# A nanobody against Fibrobacter ZapA

A phenylalanine in a loop marks this site on the cell division protein ZapA from Fibrobacter. The neighboring helices offer a patch of leucine and valine, bordered by arginines and glutamates.

Target sequence: MAEIAPLRSVSVSVAQEHIQIRTDLPDAELKEIGDFIDQRFERSAKFQMDNRKRLALLSVELTSEIFELRKQLRRAKAYYEQMEKDLKNLNLLLDEGMERSNRNEEL

Starting nanobody (VHH): EVQLVESGGGLVQAGGSLRLSCVASGINVGIHALAWYRQPPGNERDWVATIVRDLKFYADSVKGRFTVSRDNAKNTLYLQMNSLEPEDTATYYCWDQRYDIWGQGTLVTVSS

Predicted starting complex, target first:
Amino acid sequence: MAEIAPLRSVSVSVAQEHIQIRTDLPDAELKEIGDFIDQRFERSAKFQMDNRKRLALLSVELTSEIFELRKQLRRAKAYYEQMEKDLKNLNLLLDEGMERSNRNEEL
Amino acid sequence: EVQLVESGGGLVQAGGSLRLSCVASGINVGIHALAWYRQPPGNERDWVATIVRDLKFYADSVKGRFTVSRDNAKNTLYLQMNSLEPEDTATYYCWDQRYDIWGQGTLVTVSS
Repeated sequence: MAEIAPLRSVSVSVAQEHIQIRTDLPDAELKEIGDFIDQRFERSAKFQMDNRKRLALLSVELTSEIFELRKQLRRAKAYYEQMEKDLKNLNLLLDEGMERSNRNEEL
Repeated sequence: EVQLVESGGGLVQAGGSLRLSCVASGINVGIHALAWYRQPPGNERDWVATIVRDLKFYADSVKGRFTVSRDNAKNTLYLQMNSLEPEDTATYYCWDQRYDIWGQGTLVTVSS
């Protein structure tokens, strides 16, 4: 059963911006999100462009990564479903083989 | 595994042209943010150009002379370098932003 944490106002610094958000995320998760964004943002630090353009590029890259992960998840789900079918078919073949073997031994 | 392999470096006269290639494996060149950097002898790596989707960005020192592009069918990033100057002498690296992975580099020497 999931617990509902109360919303609170938090001031965060991310990608060199200060923002106020209302969130129920624990402090550790909020830090993890901020650190991830900051690490990725700093990869364009040497690009000769302003921070607004760097944020726009980061948003494009993160969105592309999300879409790729969604695609991979759909593929993994389809693979899992096929494996489940294959295991059921293998079990049926094994049961049929055991029934044939048992029949031969009764003779 | 992700690999980037640069090629096409060499010796060229000032005013000349050269095209660098970076063949990628394990990533999709068409959707990753990819960049060219260069390291002049005895200096730090400097950013040269970035491509992400259809967007292209250049350092001021190379604008109008260098063009970054890609061939999605060959999964290859290119840097076309025109009007080369002795100051362009460097080892050129391609770089994948998502994974923070570098190629081994290709040396470009521009003689006067």

Every structure here, and every gain, loss or lack of change, is estimated by computation and has not been measured. Residues are numbered sequentially along each chain, without an antibody numbering scheme.

At the start, the binder's Trp47, Thr50 and Trp95 gather around the target's Phe47. CDR2 covers the target's Met49 and Leu57, while CDR3 lies among the charged helical residues. Each candidate makes one edit to the best design so far and is compared with it.

## The charged helices and the edge of CDR2

The first candidate puts lysine in place of the binder's Arg98, in CDR3. The arginine forms salt bridges with the target's Glu61 and Glu68, rests against Glu65 and makes a backbone hydrogen bond to Arg43, though it sits near the like charge of Arg40. The edit is predicted to be tolerated, with no clear gain, and arginine stays.

Lysine loses the salt bridges but keeps the backbone bond and lies against the target's Arg40 and Glu65. The binder's Gln97 gains hydrogen bonds to Glu61 and the Arg40 backbone, while its Ala33 loses one to Glu61. These shifts may roughly cancel.

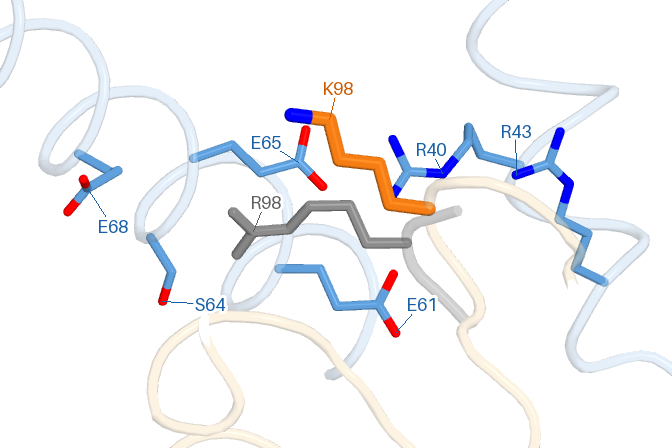
Lysine in place of binder Arg98 near target Arg40, Arg43, Glu61, Glu65 and Glu68, with the old side chain gray, the new one orange and target residues blue. These views use one predicted model apiece and draw its polar contacts as dashes; a bond that most other predictions lack is treated as absent in the text.

Next comes valine in place of the binder's Leu55, a CDR2 residue with no consistent target contact. Computed binding goes down sharply, and no reliable complex emerges. The contacts do not explain this, although valine's branching close to the backbone could disturb the loop.

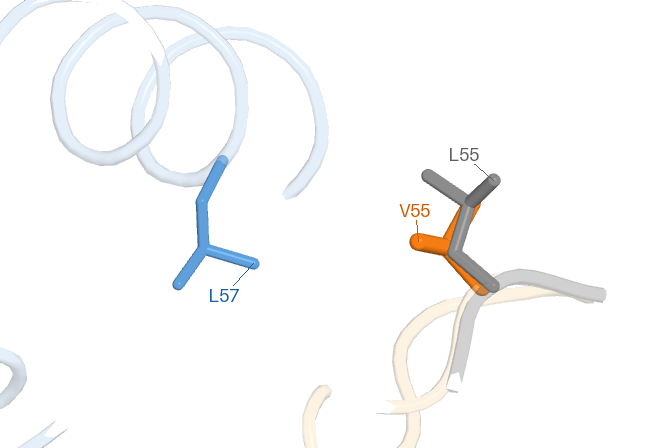
Valine in place of binder Leu55, shown with target Leu57.

Asparagine in place of the binder's Arg98 edits the side chain that bridges to the target's Glu61 and Glu68. This is predicted to be severely damaging, leaving the nanobody without a dependable placement. Short and neutral, asparagine probably lacks the reach and charge that suit these glutamates.

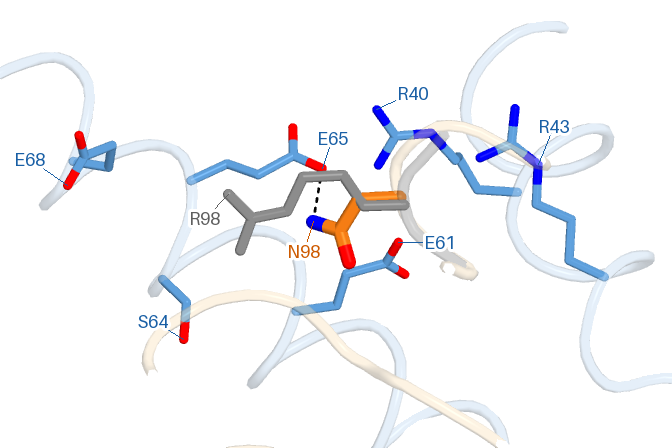
Asparagine in place of binder Arg98, with target Arg43, Glu61, Glu65 and Glu68.

One position along CDR3, a candidate has histidine in place of Tyr99, which only grazes the target's Arg43. Computed binding goes down. Histidine grazes the same residue, but other contacts shift: the binder's Trp95 leaves Phe47 and its Ala33 loses the bond to Glu61, while its Leu55 reaches Val60 and its Gln97 bonds to Glu61. Tyrosine may help by holding CDR3 in shape.

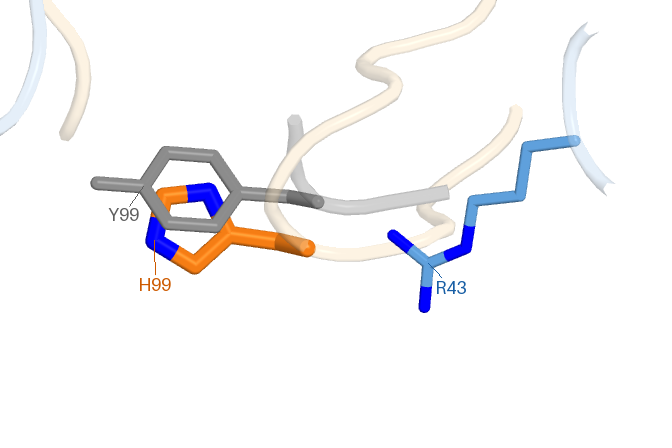
Histidine in place of binder Tyr99, beside target Arg43.

## The hydrophobic patch under CDR2

The binder's Val52 rests on the target's Leu57. With leucine in place of Val52, computed binding goes up, and this candidate becomes the best design so far. Leucine keeps the Leu57 contact and extends to the target's Val60 and Glu61. Its extra length probably covers more of the helix while keeping nonpolar surfaces together.

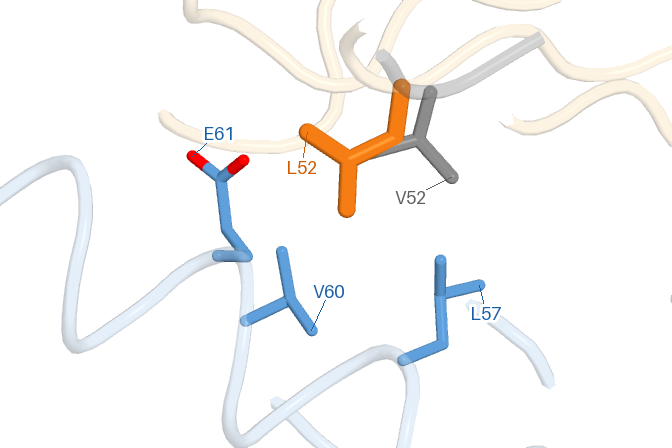
Leucine in place of binder Val52, against target Leu57, Val60 and Glu61.

With Leu52 carried forward, the next edit is valine in place of the binder's Phe57, whose ring now lies against the target's Met49. It is predicted to be damaging. Valine still touches Met49, but likely buries less of that flexible, nonpolar side chain than a broad ring does.

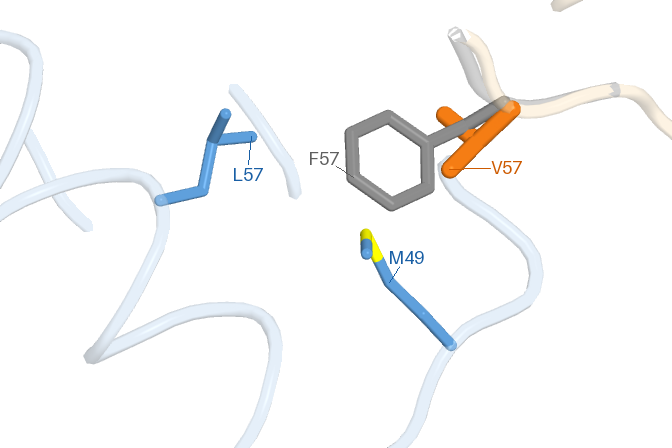
Valine in place of binder Phe57, with target Met49 and Leu57.

## The glutamates beside CDR3

In the best design so far, the binder's Arg98 pairs with the target's Glu61, though no longer with Glu68, and retains its contacts with Glu65 and Arg43. Isoleucine in place of Arg98 sends computed binding steeply down. No convincing complex forms, plausibly because a branched hydrocarbon offers nothing to the acidic groups around it.

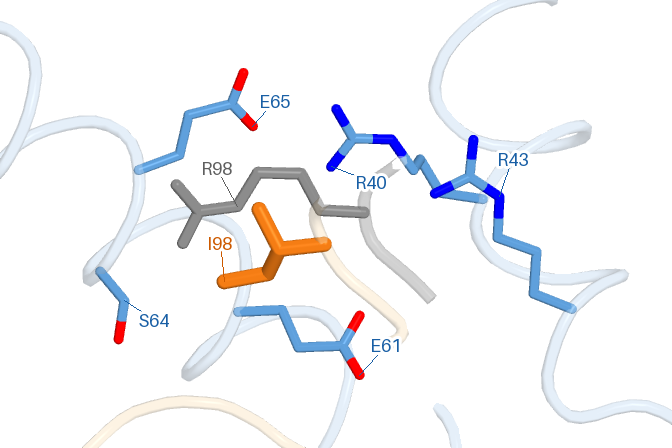
Isoleucine in place of binder Arg98, with target Arg40, Arg43, Glu61 and Glu65.

Another candidate sets tyrosine in place of Arg98, facing the same target residues, Glu61 and Glu65. The edit is predicted to be heavily damaging, and the binding arrangement becomes uncertain. Tyrosine is large and can donate a hydrogen bond, so size and polarity seem unable to stand in for a flexible, positive side chain.

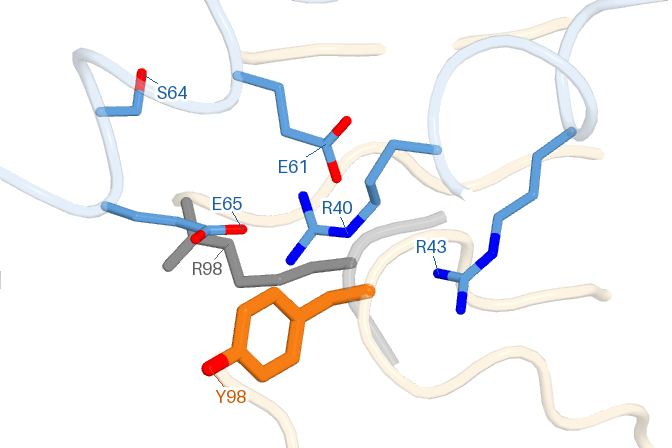
Tyrosine in place of binder Arg98, with target Arg40, Arg43, Glu61 and Glu65.

## CDR2 on and off the helix

The binder's Tyr58 has no lasting contact with the target. Histidine in place of Tyr58 leaves computed binding about level and is not carried forward. Histidine makes no lasting contact either, which fits a position outside the interface.

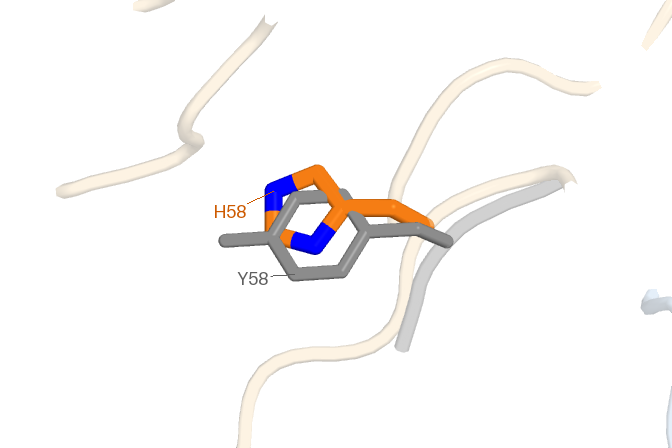
Histidine in place of binder Tyr58, with no target residue near enough to be drawn.

Arginine in place of the binder's Leu52 changes the residue covering the target's Leu57, Val60 and Glu61. Computed binding falls a long way, and the nanobody cannot be placed with confidence. Although Glu61 is a possible salt-bridge partner, the likely effect is to force a bulky charged group onto a largely nonpolar patch.

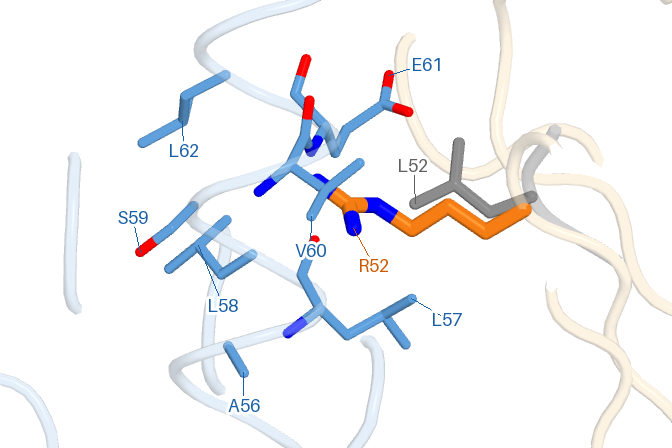
Arginine in place of binder Leu52, overlaid on the earlier design's pose, with the target helix around Leu57, Val60 and Glu61.

## CDR3 around the target's Arg43

The next candidate has histidine in place of the binder's Asp100, which only brushes the target's Arg43. The edit is predicted to be very damaging, with no trustworthy complex. So faint a contact does not account for this. The aspartate's charge may complement Arg43 from a distance, or it may support the loop.

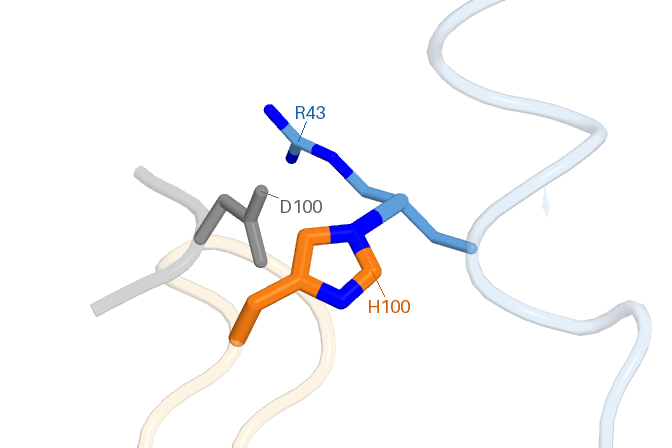
Histidine in place of binder Asp100, beside target Arg43.

With glutamine in place of the binder's Tyr99, also at the fringe of the target's Arg43, computed binding goes down. Glutamine makes the same glancing contact, so the interface offers no direct explanation. As with histidine, the loss may reflect a role for the larger ring within the binder.

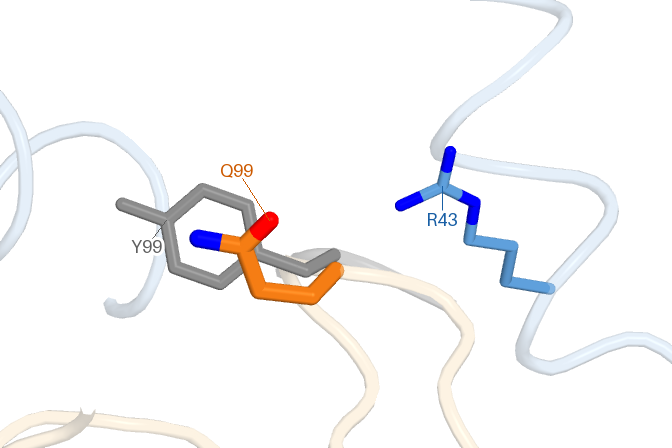
Glutamine in place of binder Tyr99, beside target Arg43.

Lysine in place of the binder's Arg98 returns, now alongside Leu52, where the arginine has its salt bridge to the target's Glu61. This time the edit is predicted to be damaging. Lysine keeps the Arg43 backbone bond and the Glu65 contact but loses the bridge. The binder's Leu55 and Gln97 settle against Val60 and Glu61 respectively, yet Gln97 gains none of the hydrogen bonds seen before, which may leave the loss uncompensated. An edit's effect can depend on the rest of the design.

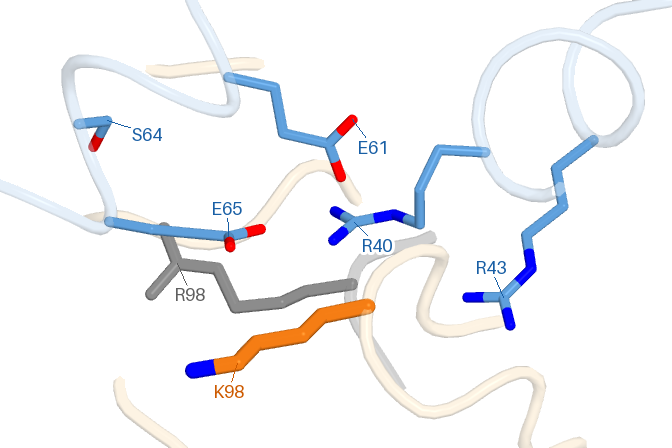
Lysine in place of binder Arg98 in the Leu52 design, with target Arg40, Arg43, Glu61 and Glu65.

The binder's Gln97 lies against the target's Arg43 and makes a backbone hydrogen bond to it. Phenylalanine in place of Gln97 is predicted to be advantageous, and this becomes the best design so far.

The backbone bond survives, and the ring fits against the target's Arg40, Arg43, Leu58 and Glu61. The binder's Asp100 also closes on Arg43, and its Arg98 is no longer near the like charge of Arg40. The ring probably benefits from leucine and the hydrocarbon stems of the charged residues, which give this polar-looking region a nonpolar lining.

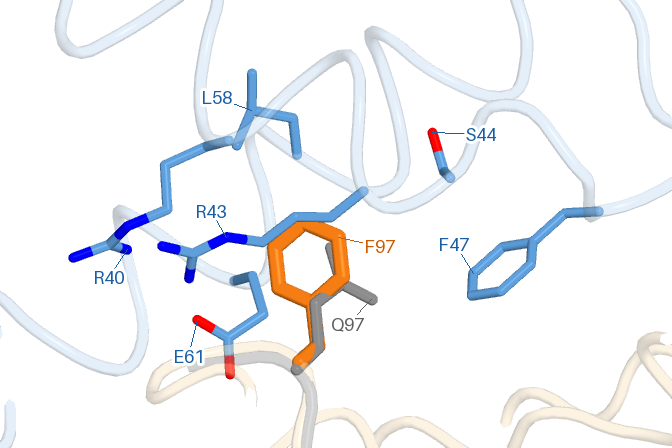
Phenylalanine in place of binder Gln97, among target Arg40, Arg43, Leu58 and Glu61.

From that design, proline in place of Phe97 replaces the ring touching the target's Arg40, Arg43, Leu58 and Glu61. Computed binding drops drastically, with no settled arrangement. Proline is too small to fill the same space, restricts the backbone and has no amide hydrogen to donate, any of which could contribute.

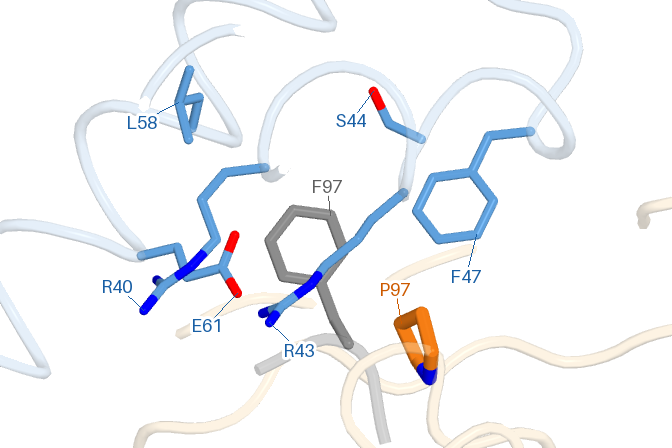
Proline in place of binder Phe97, with target Arg40, Arg43, Leu58 and Glu61.

## The target's loop and the adjoining helix

The binder's Trp95, in CDR3, spans the target's Arg43 and Phe47. Aspartate in place of Trp95 is predicted to be severely damaging, and no credible complex results. Any attraction to Arg43 is apparently outweighed by losing the broad ring and putting a charge beside Phe47.

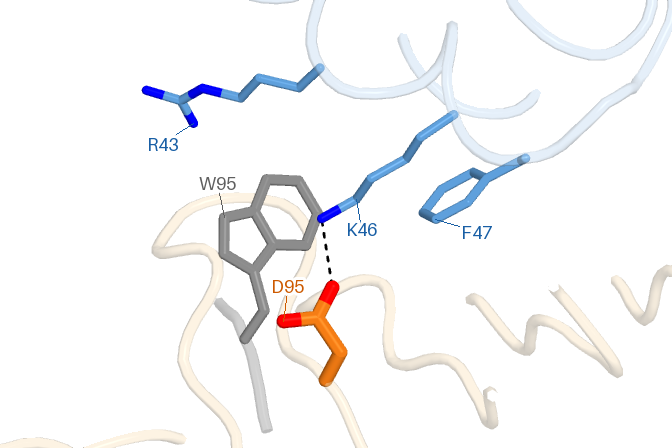
Aspartate in place of binder Trp95, with target Arg43, Lys46 and Phe47.

A further candidate puts lysine in place of the binder's Leu52, over the target's Leu57, Val60 and Glu61. Computed binding goes far down, again without a reliable placement. Together with the arginine result, this suggests that the position suits a nonpolar side chain despite the nearby glutamate.

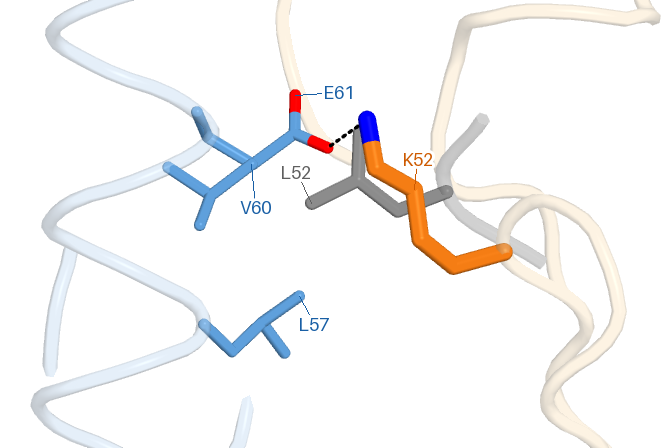
Lysine in place of binder Leu52, with target Leu57, Val60 and Glu61.

The binder's Ala59, in CDR2, just skims the target's Gln48. Glutamine in place of Ala59 is predicted to be tolerated, without enough gain to be kept. The longer side chain does lie against Gln48, but such a contact at the rim probably buries too little to matter.

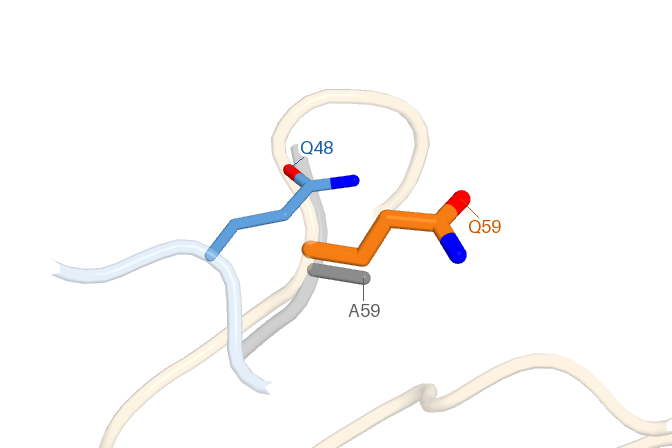
Glutamine in place of binder Ala59, beside target Gln48.

## The assembled interface

The best design overall carries leucine in place of Val52 and phenylalanine in place of Gln97. Its computed binding is far above that of the start, although the modelled interface is only moderately certain.

Final nanobody: EVQLVESGGGLVQAGGSLRLSCVASGINVGIHALAWYRQPPGNERDWVATILRDLKFYADSVKGRFTVSRDNAKNTLYLQMNSLEPEDTATYYCWDFRYDIWGQGTLVTVSS

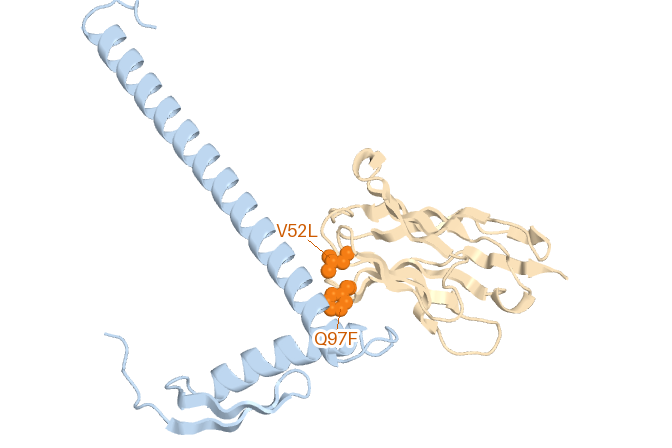
The whole final complex, with the target pale blue, the binder pale orange and the side chains that differ from the start as orange spheres.

## What this target wants

The predictions favor large nonpolar side chains at the heart of the site: the binder's Trp95 against the target's Phe47, Leu52 over Leu57 and Val60, Phe57 on Met49, and Phe97 between Leu58 and the arginines. The binder's framework residues Tyr37, Glu44, Arg45, Trp47 and Asp60 hold the target's loop from Lys46 to Gln48 in the model, but none was edited.

For the target's glutamates, the predictions favor arginine at binder position 98, which bridges to Glu61 and Glu68 in the final model. Lysine is an inconsistent substitute, and every neutral residue tried is strongly disfavored.

They also favor keeping the binder's Leu55, Tyr99 and Asp100 despite their modest contacts, whereas positions 58 and 59 each accept the edit tried. The edits they warn against include positive charge at 52, aspartate at 95, proline at 97 and a small side chain at 57.